User: The target is a DNA-binding protein from Burkholderiales, possibly just one domain of it: MTDDLARELNEQFVQQFGPILSSAELVKALGYSSMAAYRQAITRDTVPVPLFQIRNRRGRFALARDVAIWLSEQRRSATMGGSARSTNDAK

The starting binder is a nanobody: EVQLVESGGGLVQAGGSLRLSCAASGSISSAIIVGWYRQAPGKQRVVVASIINGVLTLYSNSVKGRFTISRDNAKNTVYLQMNSLKPEDTAVYYCWLLFAGRGDYWGQGTQVTVSS

Predicted starting complex, target first:
């Protein structure tokens, strides 16, 4: 059984919301505790997927595919989370 | 490590219902994705329902409106309520959990057979 998680998640996202996710979906899918937390992440440029604007529409959007890829990468978060950046620089 | 044990599968007539349970040996509250997959004879294993970050539920089109995924963090249990079952739903159903920093875990599977 191969790891097709990103493809499967993308298919589920597209089936329910279409290929583009709005702020309401992004807050939930990216695991922010609130819209305010998400907006702070936008201001600080720490949102983990590419965001874009659509003319005459409020807020930021992301491709469902990019969110699905990011979620699938959390499976291997031991390697990515292990970069806890500053934890072991004491020596 | 987390062990997952599914139960509730069996033989049911078309139009019937089953409720699958997935008991985890440890806390599931930190799982970022909770899911049910199924594998029909001769087919690849595919996702049928997911809960992302405890709040966002997703379904495949083939089960939407008929299946309901849920979780009970206090009991460390994941559920799949399966209504209006069809012969096409015949498969082995697997519980699956993903934890950030710890990886993913699969159950052994439970057989669901829907007769016409």
């Amino acid at each position: 059984m191969t790891d097709d998680l990103a493809r499967e998640l993308n298919e589920q996202f597209v089936q329910q919301f279409g290929p583009i996710l709005s702020s309401a979906e992004l807050v939930k899918a990216l695991g922010y505790s609130s819209m305010a937390a998400y907006r702070q992440a936008i201001t600080r440029d720490t949102v983990p997927v590419p965001l874009f604007q659509i003319r005459n529409r409020r807020g930021r959007f992301a491709l469902a595919r990019d969110v699905a890829i990011w979620l699938s990468e959390q499976r291997r978060s031991a390697t990515m989370g292990g970069s806890a950046r500053s934890t072991n620089d004491a020596k | 490590e987390v062990q997952l044990v599914e139960s509730g599968g069996g033989l049911v007539q078309a139009g019937g219902s089953l409720r699958l349970s997935c008991a985890a040996s440890g806390s599931i509250s930190s799982a970022i994705i909770v899911g049910w997959y199924r594998q029909a004879p001769g087919k690849q294993r595919v996702v049928v329902a997911s809960i992302i970050n405890g709040v966002l539920t997703l379904y495949s089109n083939s089960v939407k409106g008929r299946f309901t995924i849920s979780r009970d963090n206090a009991k460390n249990t994941v559920y799949l309520q399966m209504n209006s079952l069809k012969p096409e739903d015949t498969a082995v159903y697997y519980c699956w959990l993903l934890f950030a920093g710890r990886g993913d875990y699969w159950g052994q599977g439970t057989q669901v057979t829907v007769s016409s």

Where do they meet?

Reply: Mostly on the target's helices. Numbering each chain sequentially rather than by an antibody scheme, the binder's CDR2 loop lies against target Gln12, Phe13, Gln16, Phe17, Lys28 and Ala29. CDR1 and CDR3 reach target Leu5, Leu9, Gln74 and Arg75, while the framework meets Glu8, Gln12 and Gln15. All structures and outcomes here are computed predictions, not laboratory measurements.

User: What does Ile32Leu do to the starting binder?

Reply: Ile32, in CDR1, rests against target Gln74. With leucine, predicted affinity rises, making this the best design so far. Leu32 keeps that contact and adds target Leu71, probably because branching farther from the backbone helps it reach this hydrophobic neighbor.

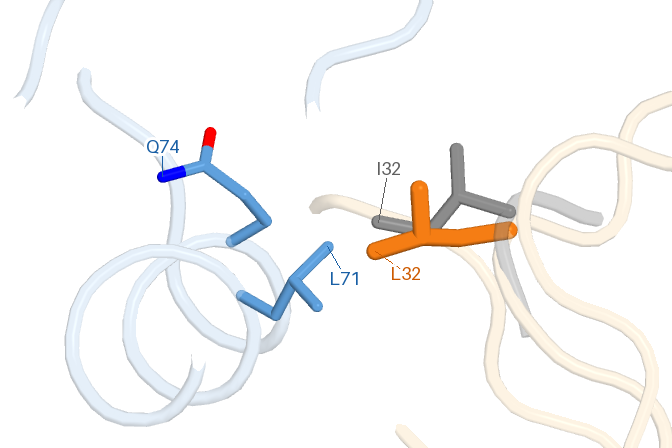
Ile32Leu beside target Leu71 and Gln74, with the old side chain gray, the new one orange and target residues blue. Throughout, dashed lines are the polar contacts of just the one model drawn; only those that persist from model to model count as bonds in the text.

User: What about adding Leu58Val+Asp104Lys?

Reply: Leu58, in CDR2, sits against target Gln12, Phe13 and Gln16, while Asp104, in CDR3, now only grazes target Arg75. This design is far less likely to bind, by the model, and is dropped. It has no reliable placement on the target. Valine may be too short, or lysine may repel Arg75, but their effects cannot be separated.

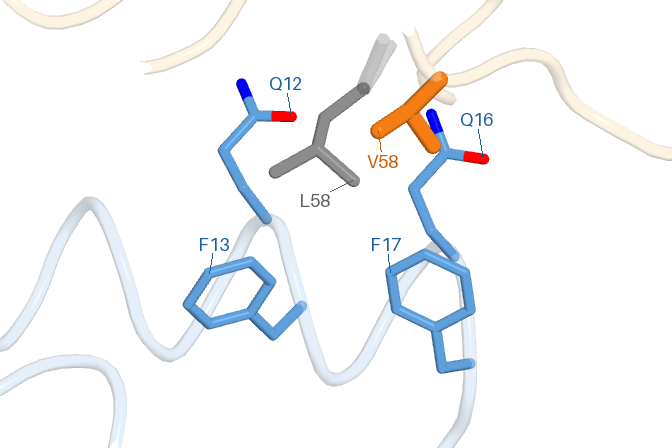
Leu58Val near target Gln12, Phe13, Gln16 and Phe17.

User: How does Ser50Arg fare?

Reply: Ser50, in CDR2, hydrogen-bonds to target Gln12. The modelled interaction gets much stronger, so arginine joins Leu32 in the best design so far. Arg50 retains that bond, forms a salt bridge with target Glu8 and lies against Leu9. Its long chain and positive tip seem well matched to a hydrophobic spot beside an acidic residue.

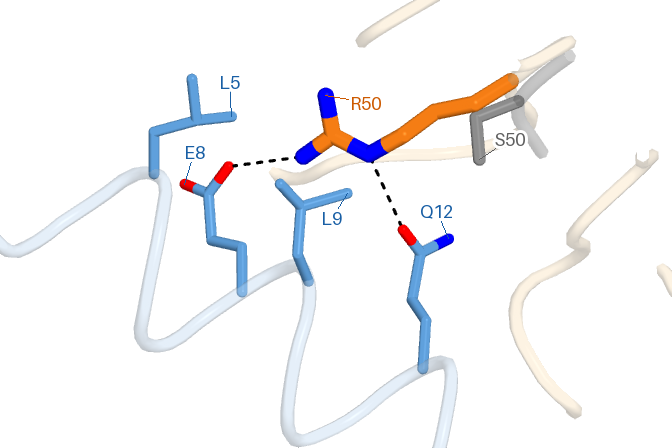
Ser50Arg with target Leu5, Glu8, Leu9 and Gln12.

User: And Asn53Leu?

Reply: Asn53, in CDR2, hydrogen-bonds to the target backbone at Lys28 and Ala29 and touches Gly31. Predicted affinity falls sharply, so asparagine stays. No dependable bound structure emerges. Leucine is similar in size but lacks the amide, which likely leaves those backbone groups without a partner.

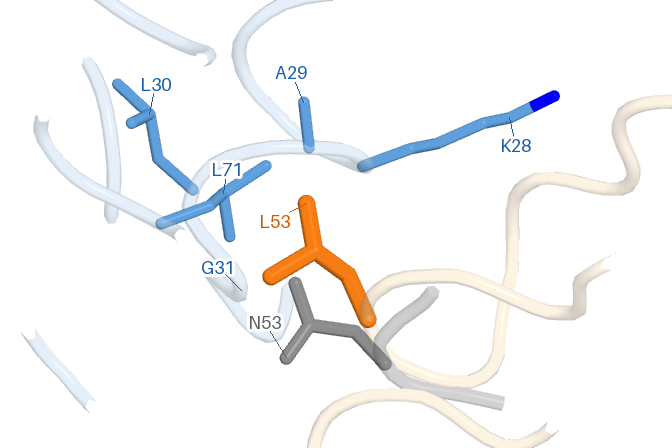
Asn53Leu, overlaid on the earlier design's pose, near target Lys28, Ala29 and Gly31.

User: What happens with Leu56Phe+Thr57Ser?

Reply: In CDR2, Leu56 nestles among target Phe13, Phe17, Lys28 and Ala29, and Thr57's backbone hydrogen-bonds to target Gln16. The pair is predicted to weaken binding and is not kept. Phe56 adds target Glu25 to its contacts, but Ser57 only brushes Gln16, and binder Leu32 loses target Leu71. The larger ring may shift the binder, though either substitution could be responsible.

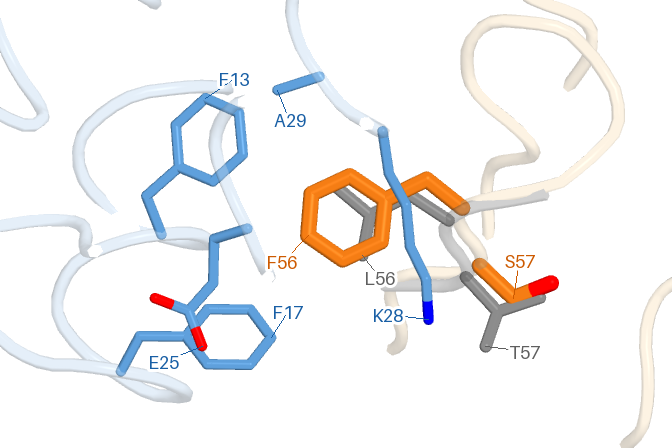
Leu56Phe+Thr57Ser with target Phe13, Phe17, Glu25, Lys28 and Ala29.

User: What does Leu98Tyr+Ala100Gln do?

Reply: In CDR3, Leu98 leans on target Arg75, and Ala100 hardly reaches target Gln74. The combination is computed to be favorable, and both enter the best design so far. Tyr98 contacts target Leu5 and Arg75 and hydrogen-bonds to the backbone of Leu71, Ser72 and Arg75. Gln100 hydrogen-bonds to target Gln74 and lies against it and Ser77. Both add polar groups that could help, so this comparison credits neither individually.

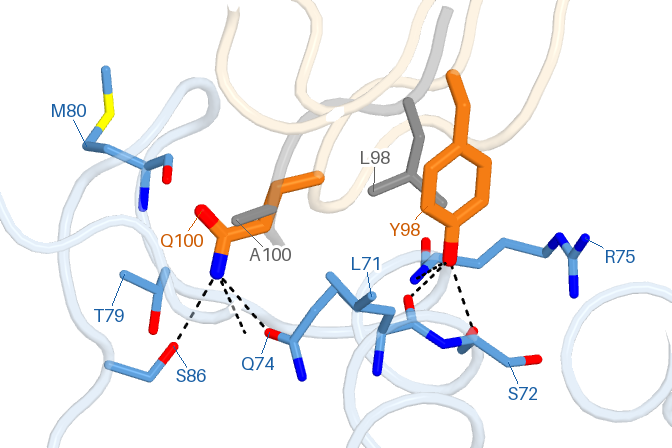
Leu98Tyr+Ala100Gln near target Leu71, Ser72, Gln74, Arg75 and Ser77's neighbor Thr79.

User: How about Tyr98Arg?

Reply: Tyr98 spans target Leu5 and Arg75 while bonding to the nearby target backbone. Arginine is predicted to weaken binding greatly, so tyrosine remains. The model cannot place this binder with confidence. A positive charge beside target Arg75 is plausibly repulsive, and the ring's packing surface is gone.

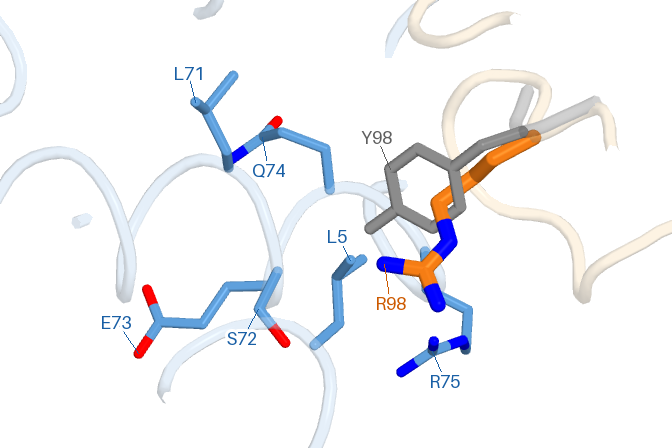
Tyr98Arg, overlaid on the earlier design's pose, near target Leu5, Leu71, Ser72 and Arg75.

User: What follows from Leu58Pro?

Reply: Binder Leu58 now rests on target Gln12, Phe13 and Phe17. With proline, the modelled interaction gets much weaker, and the substitution is discarded. The bound arrangement becomes uncertain. Proline probably cannot reach the aromatic rings as leucine does, and it may distort the binder's backbone.

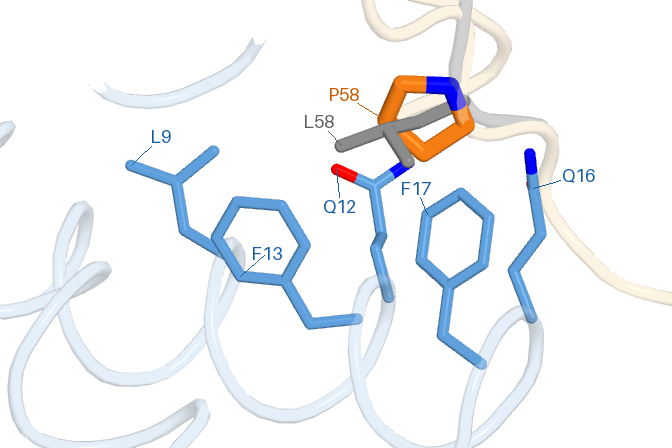
Leu58Pro, overlaid on the earlier design's pose, near target Gln12, Phe13 and Phe17.

User: And Arg50Ser+Gln100Ala, which restores the starting residues there?

Reply: Arg50 engages target Glu8, Leu9 and Gln12, and Gln100 engages target Gln74 and Ser77. Predicted affinity falls, so the reversal is not adopted. Ser50 keeps only the Gln12 bond, and Ala100 merely rests on Gln74. Binder Leu56, Leu58 and Asn61 gain contacts with target Phe13, Gln16 and Gln15 respectively, apparently without making up for the losses, which include the salt bridge.

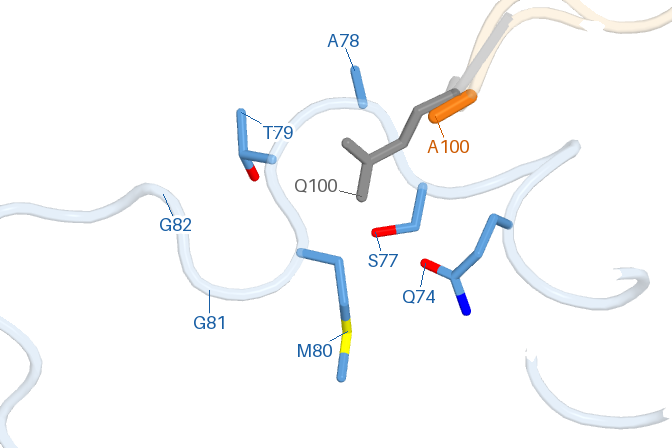
The Gln100Ala substitution near target Gln74, Ser77 and Thr79.

User: What about Gln100Ala alone?

Reply: Gln100 hydrogen-bonds to target Gln74 and touches Ser77. Predicted affinity is essentially unchanged, and the best design so far keeps glutamine. Ala100 only skims Gln74, and binder Tyr59 loses its backbone bond to target Gln16. Gln100's contacts thus seem to add little, pointing to position 50 for the preceding loss and to Tyr98 for the earlier CDR3 gain.

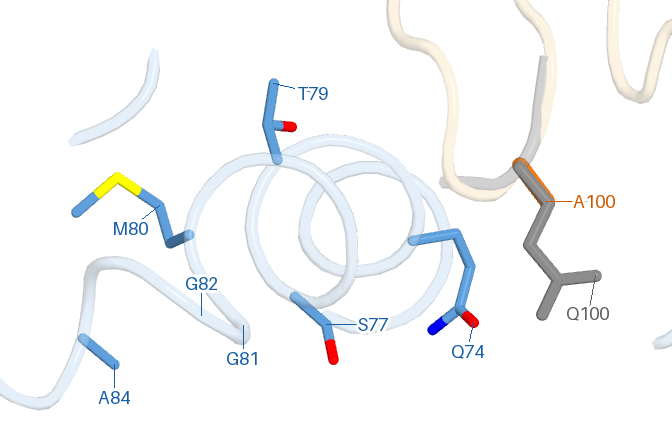
Gln100Ala with target Gln74, Ser77, Thr79 and Met80.

User: How does Arg50Asn+Leu56Lys turn out?

Reply: Arg50 holds target Glu8, Leu9 and Gln12, while Leu56 sits against target Phe17, Lys28 and Ala29. By the model, this design is much less likely to bind, and neither substitution is kept. It has no trustworthy position on the target. Asparagine cannot form the salt bridge, and lysine would bring a like charge near target Lys28; either or both could matter.

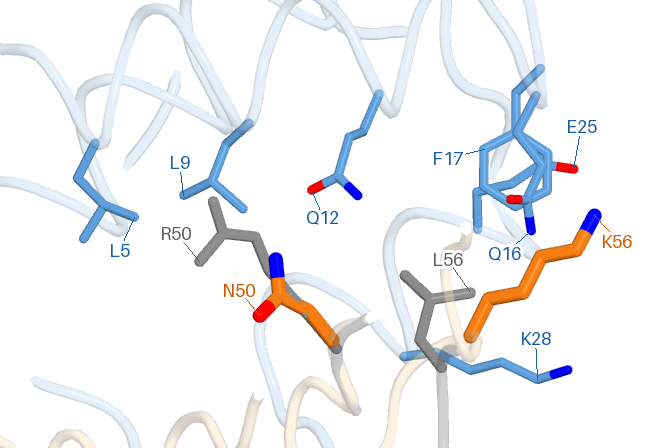
Arg50Asn+Leu56Lys, overlaid on the earlier design's pose, near target Leu9, Gln12, Phe17 and Lys28.

User: What does Tyr98Val do?

Reply: Tyr98 contacts target Leu5 and Arg75 and bonds to the backbone at Leu71, Ser72 and Arg75. Valine is computed to be unfavorable and is left out. Val98 retains only the packing against Arg75. A small nonpolar residue seems to be accommodated better than arginine here, but lacks tyrosine's reach and hydroxyl.

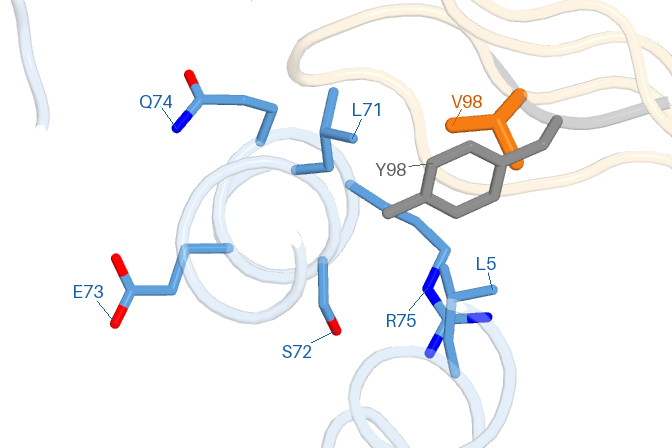
Tyr98Val with target Leu5, Leu71, Ser72 and Arg75.

User: And Ile33Leu+Leu56Ile?

Reply: Ile33, in CDR1, lightly touches target Leu9, and Leu56 lies against target Phe17, Lys28 and Ala29. Predicted affinity falls steeply, so both original residues stay. Leu33 contacts target Leu5, and Ile56 keeps leucine's partners. Binder Leu58 gains contact with target Gln16, while binder Tyr59 loses its backbone bond to it. These modest shifts do not explain so large a drop.

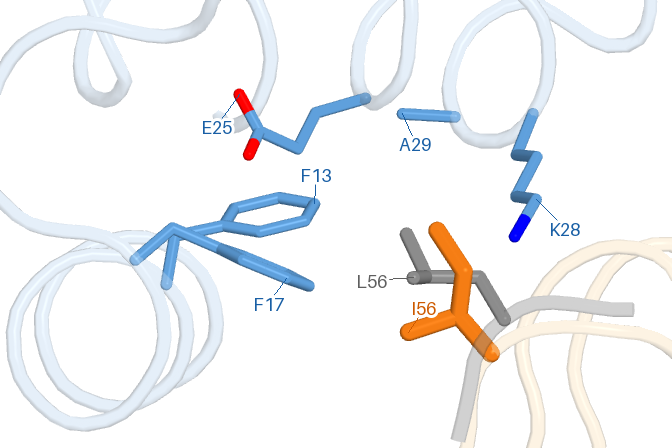
The Leu56Ile substitution near target Phe17, Lys28 and Ala29.

User: What comes of Gly103Arg?

Reply: Gly103, in CDR3, is only just in contact with target Arg75. The modelled interaction gets far weaker, and glycine is retained. Arg103 finds no consistent partner on the target. Repulsion from Arg75 is possible, as is a loop shape that needs glycine's flexibility, but the contacts do not settle it.

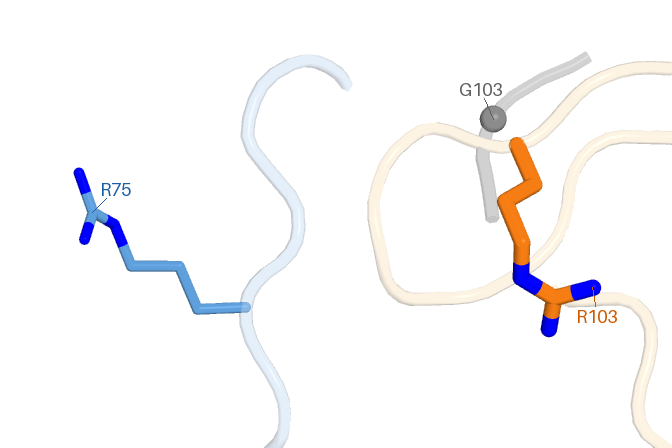
Gly103Arg beside target Arg75.

User: What about Leu56Ile by itself?

Reply: Leu56 fits against target Phe17, Lys28 and Ala29. Isoleucine is predicted to weaken binding and is not carried forward. It touches the same residues. Binder Tyr59 again loses its bond to target Gln16, while binder Leu58 gains contact with Gln16 and Asn61 bonds to target Gln15. Branching next to the backbone may nudge CDR2. The loss is smaller than with Ile33Leu included, suggesting that substitution carries its own cost.

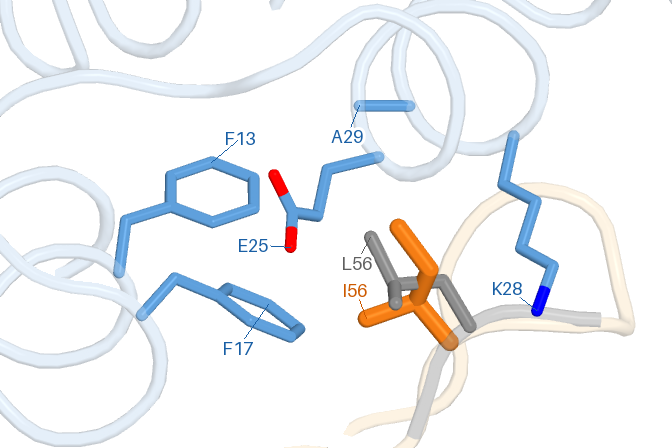
Leu56Ile with target Phe13, Phe17, Lys28 and Ala29.

User: How does Asn53Met+Gln100Arg fare?

Reply: Asn53 bonds to the target backbone at Lys28 and Ala29, and Gln100 to target Gln74. The pair is computed to be strongly unfavorable and is set aside. No convincing complex is predicted. Methionine, like leucine, cannot replace the amide's hydrogen bonds, a likely cause, though Arg100 may contribute too.

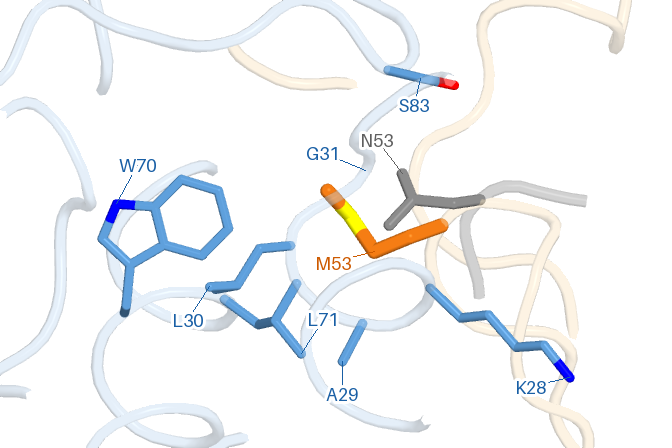
The Asn53Met substitution, overlaid on the earlier design's pose, near target Lys28, Ala29 and Gly31.

User: And Leu58Gln?

Reply: Leu58 covers target Gln12, Phe13 and Phe17. Glutamine makes the design far less likely to bind, by the model, so leucine stays. The binder's placement is again unresolved. Glutamine has enough length, but its polar amide probably suits the aromatic patch poorly.

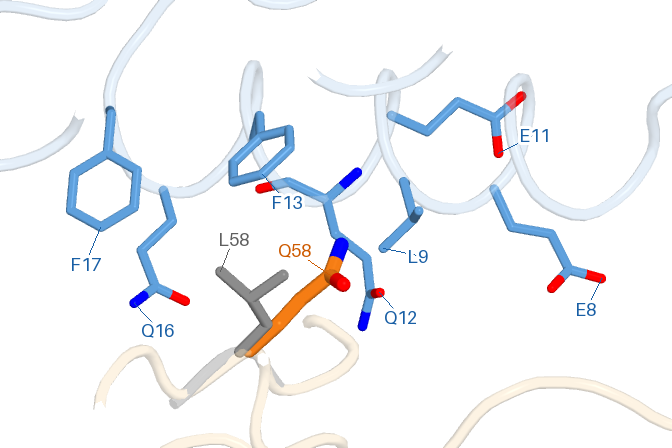
Leu58Gln, overlaid on the earlier design's pose, near target Gln12, Phe13 and Phe17.

User: What does Thr57Leu do?

Reply: Thr57 hydrogen-bonds to target Gln16 through its backbone. The modelled interaction stays about as strong, and threonine remains in the best design so far. Leu57 makes the same bond, which presumably depends little on the side chain as long as the backbone stays put.

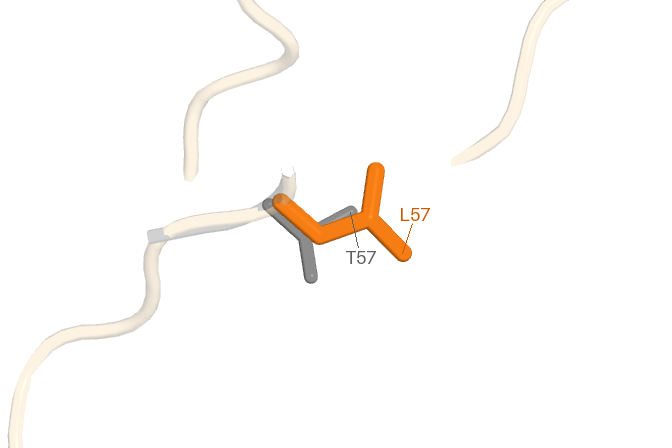
Thr57Leu, with no target residue close enough to be drawn.

User: What happens with Ser30Thr+Leu58Arg?

Reply: Ser30, in CDR1, has no lasting contact with the target, while Leu58 rests on target Gln12, Phe13 and Phe17. Predicted affinity falls a long way, and neither substitution is adopted. The model offers no reliable bound structure. A bulky, charged side chain on the aromatic patch is the likelier cause, consistent with the other replacements at 58, although Thr30 is not tested alone.

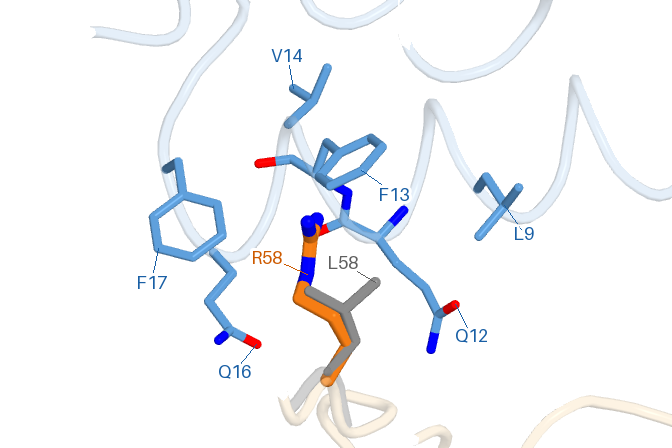
The Leu58Arg substitution, overlaid on the earlier design's pose, near target Gln12, Phe13 and Phe17.

User: Which design is best overall?

Reply: The one carrying Ile32Leu+Ser50Arg+Leu98Tyr+Ala100Gln. Its interface is confidently modelled, and it is predicted to bind much more strongly than the starting nanobody.

Its sequence is: EVQLVESGGGLVQAGGSLRLSCAASGSISSALIVGWYRQAPGKQRVVVARIINGVLTLYSNSVKGRFTISRDNAKNTVYLQMNSLKPEDTAVYYCWLYFQGRGDYWGQGTQVTVSS

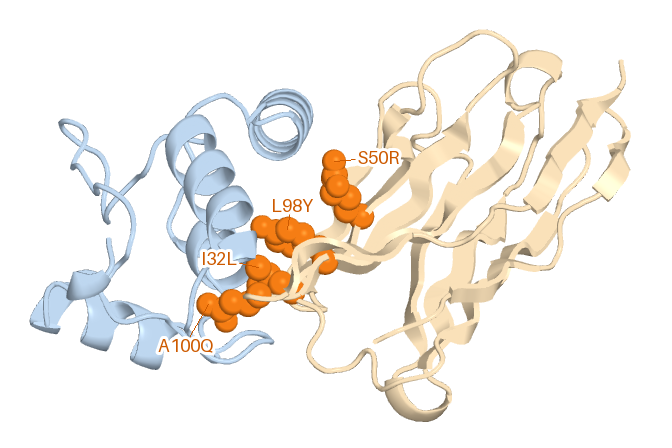
The whole final complex, with the target pale blue, the binder pale orange and side chains that differ from the start as orange spheres.

User: So what does this target want from a binder?

Reply: The predictions favor a hydrophobic CDR2 core with well-placed polar groups around it. Binder positions 56 and 58 do best as leucines, covering target Phe13, Phe17 and their neighbors, and leucine at 32 reaches target Leu71. Position 50 favors a long, positive arginine that pairs with target Glu8 while contacting Leu9 and Gln12. Position 53 favors asparagine's amide against the target backbone at Lys28 and Ala29. Position 98 favors tyrosine, whose ring meets target Leu5 and Arg75 and whose hydroxyl can bond to nearby backbone. There is more freedom at binder positions 57, which accepts leucine, and 100, which accepts alanine.

The predictions argue against proline or polar side chains at binder position 58, nonpolar replacements at 53, and positive charges at 98 or 103, near target Arg75. They also discourage treating leucine and isoleucine as interchangeable, since on this surface the position of a single branch can change predicted affinity.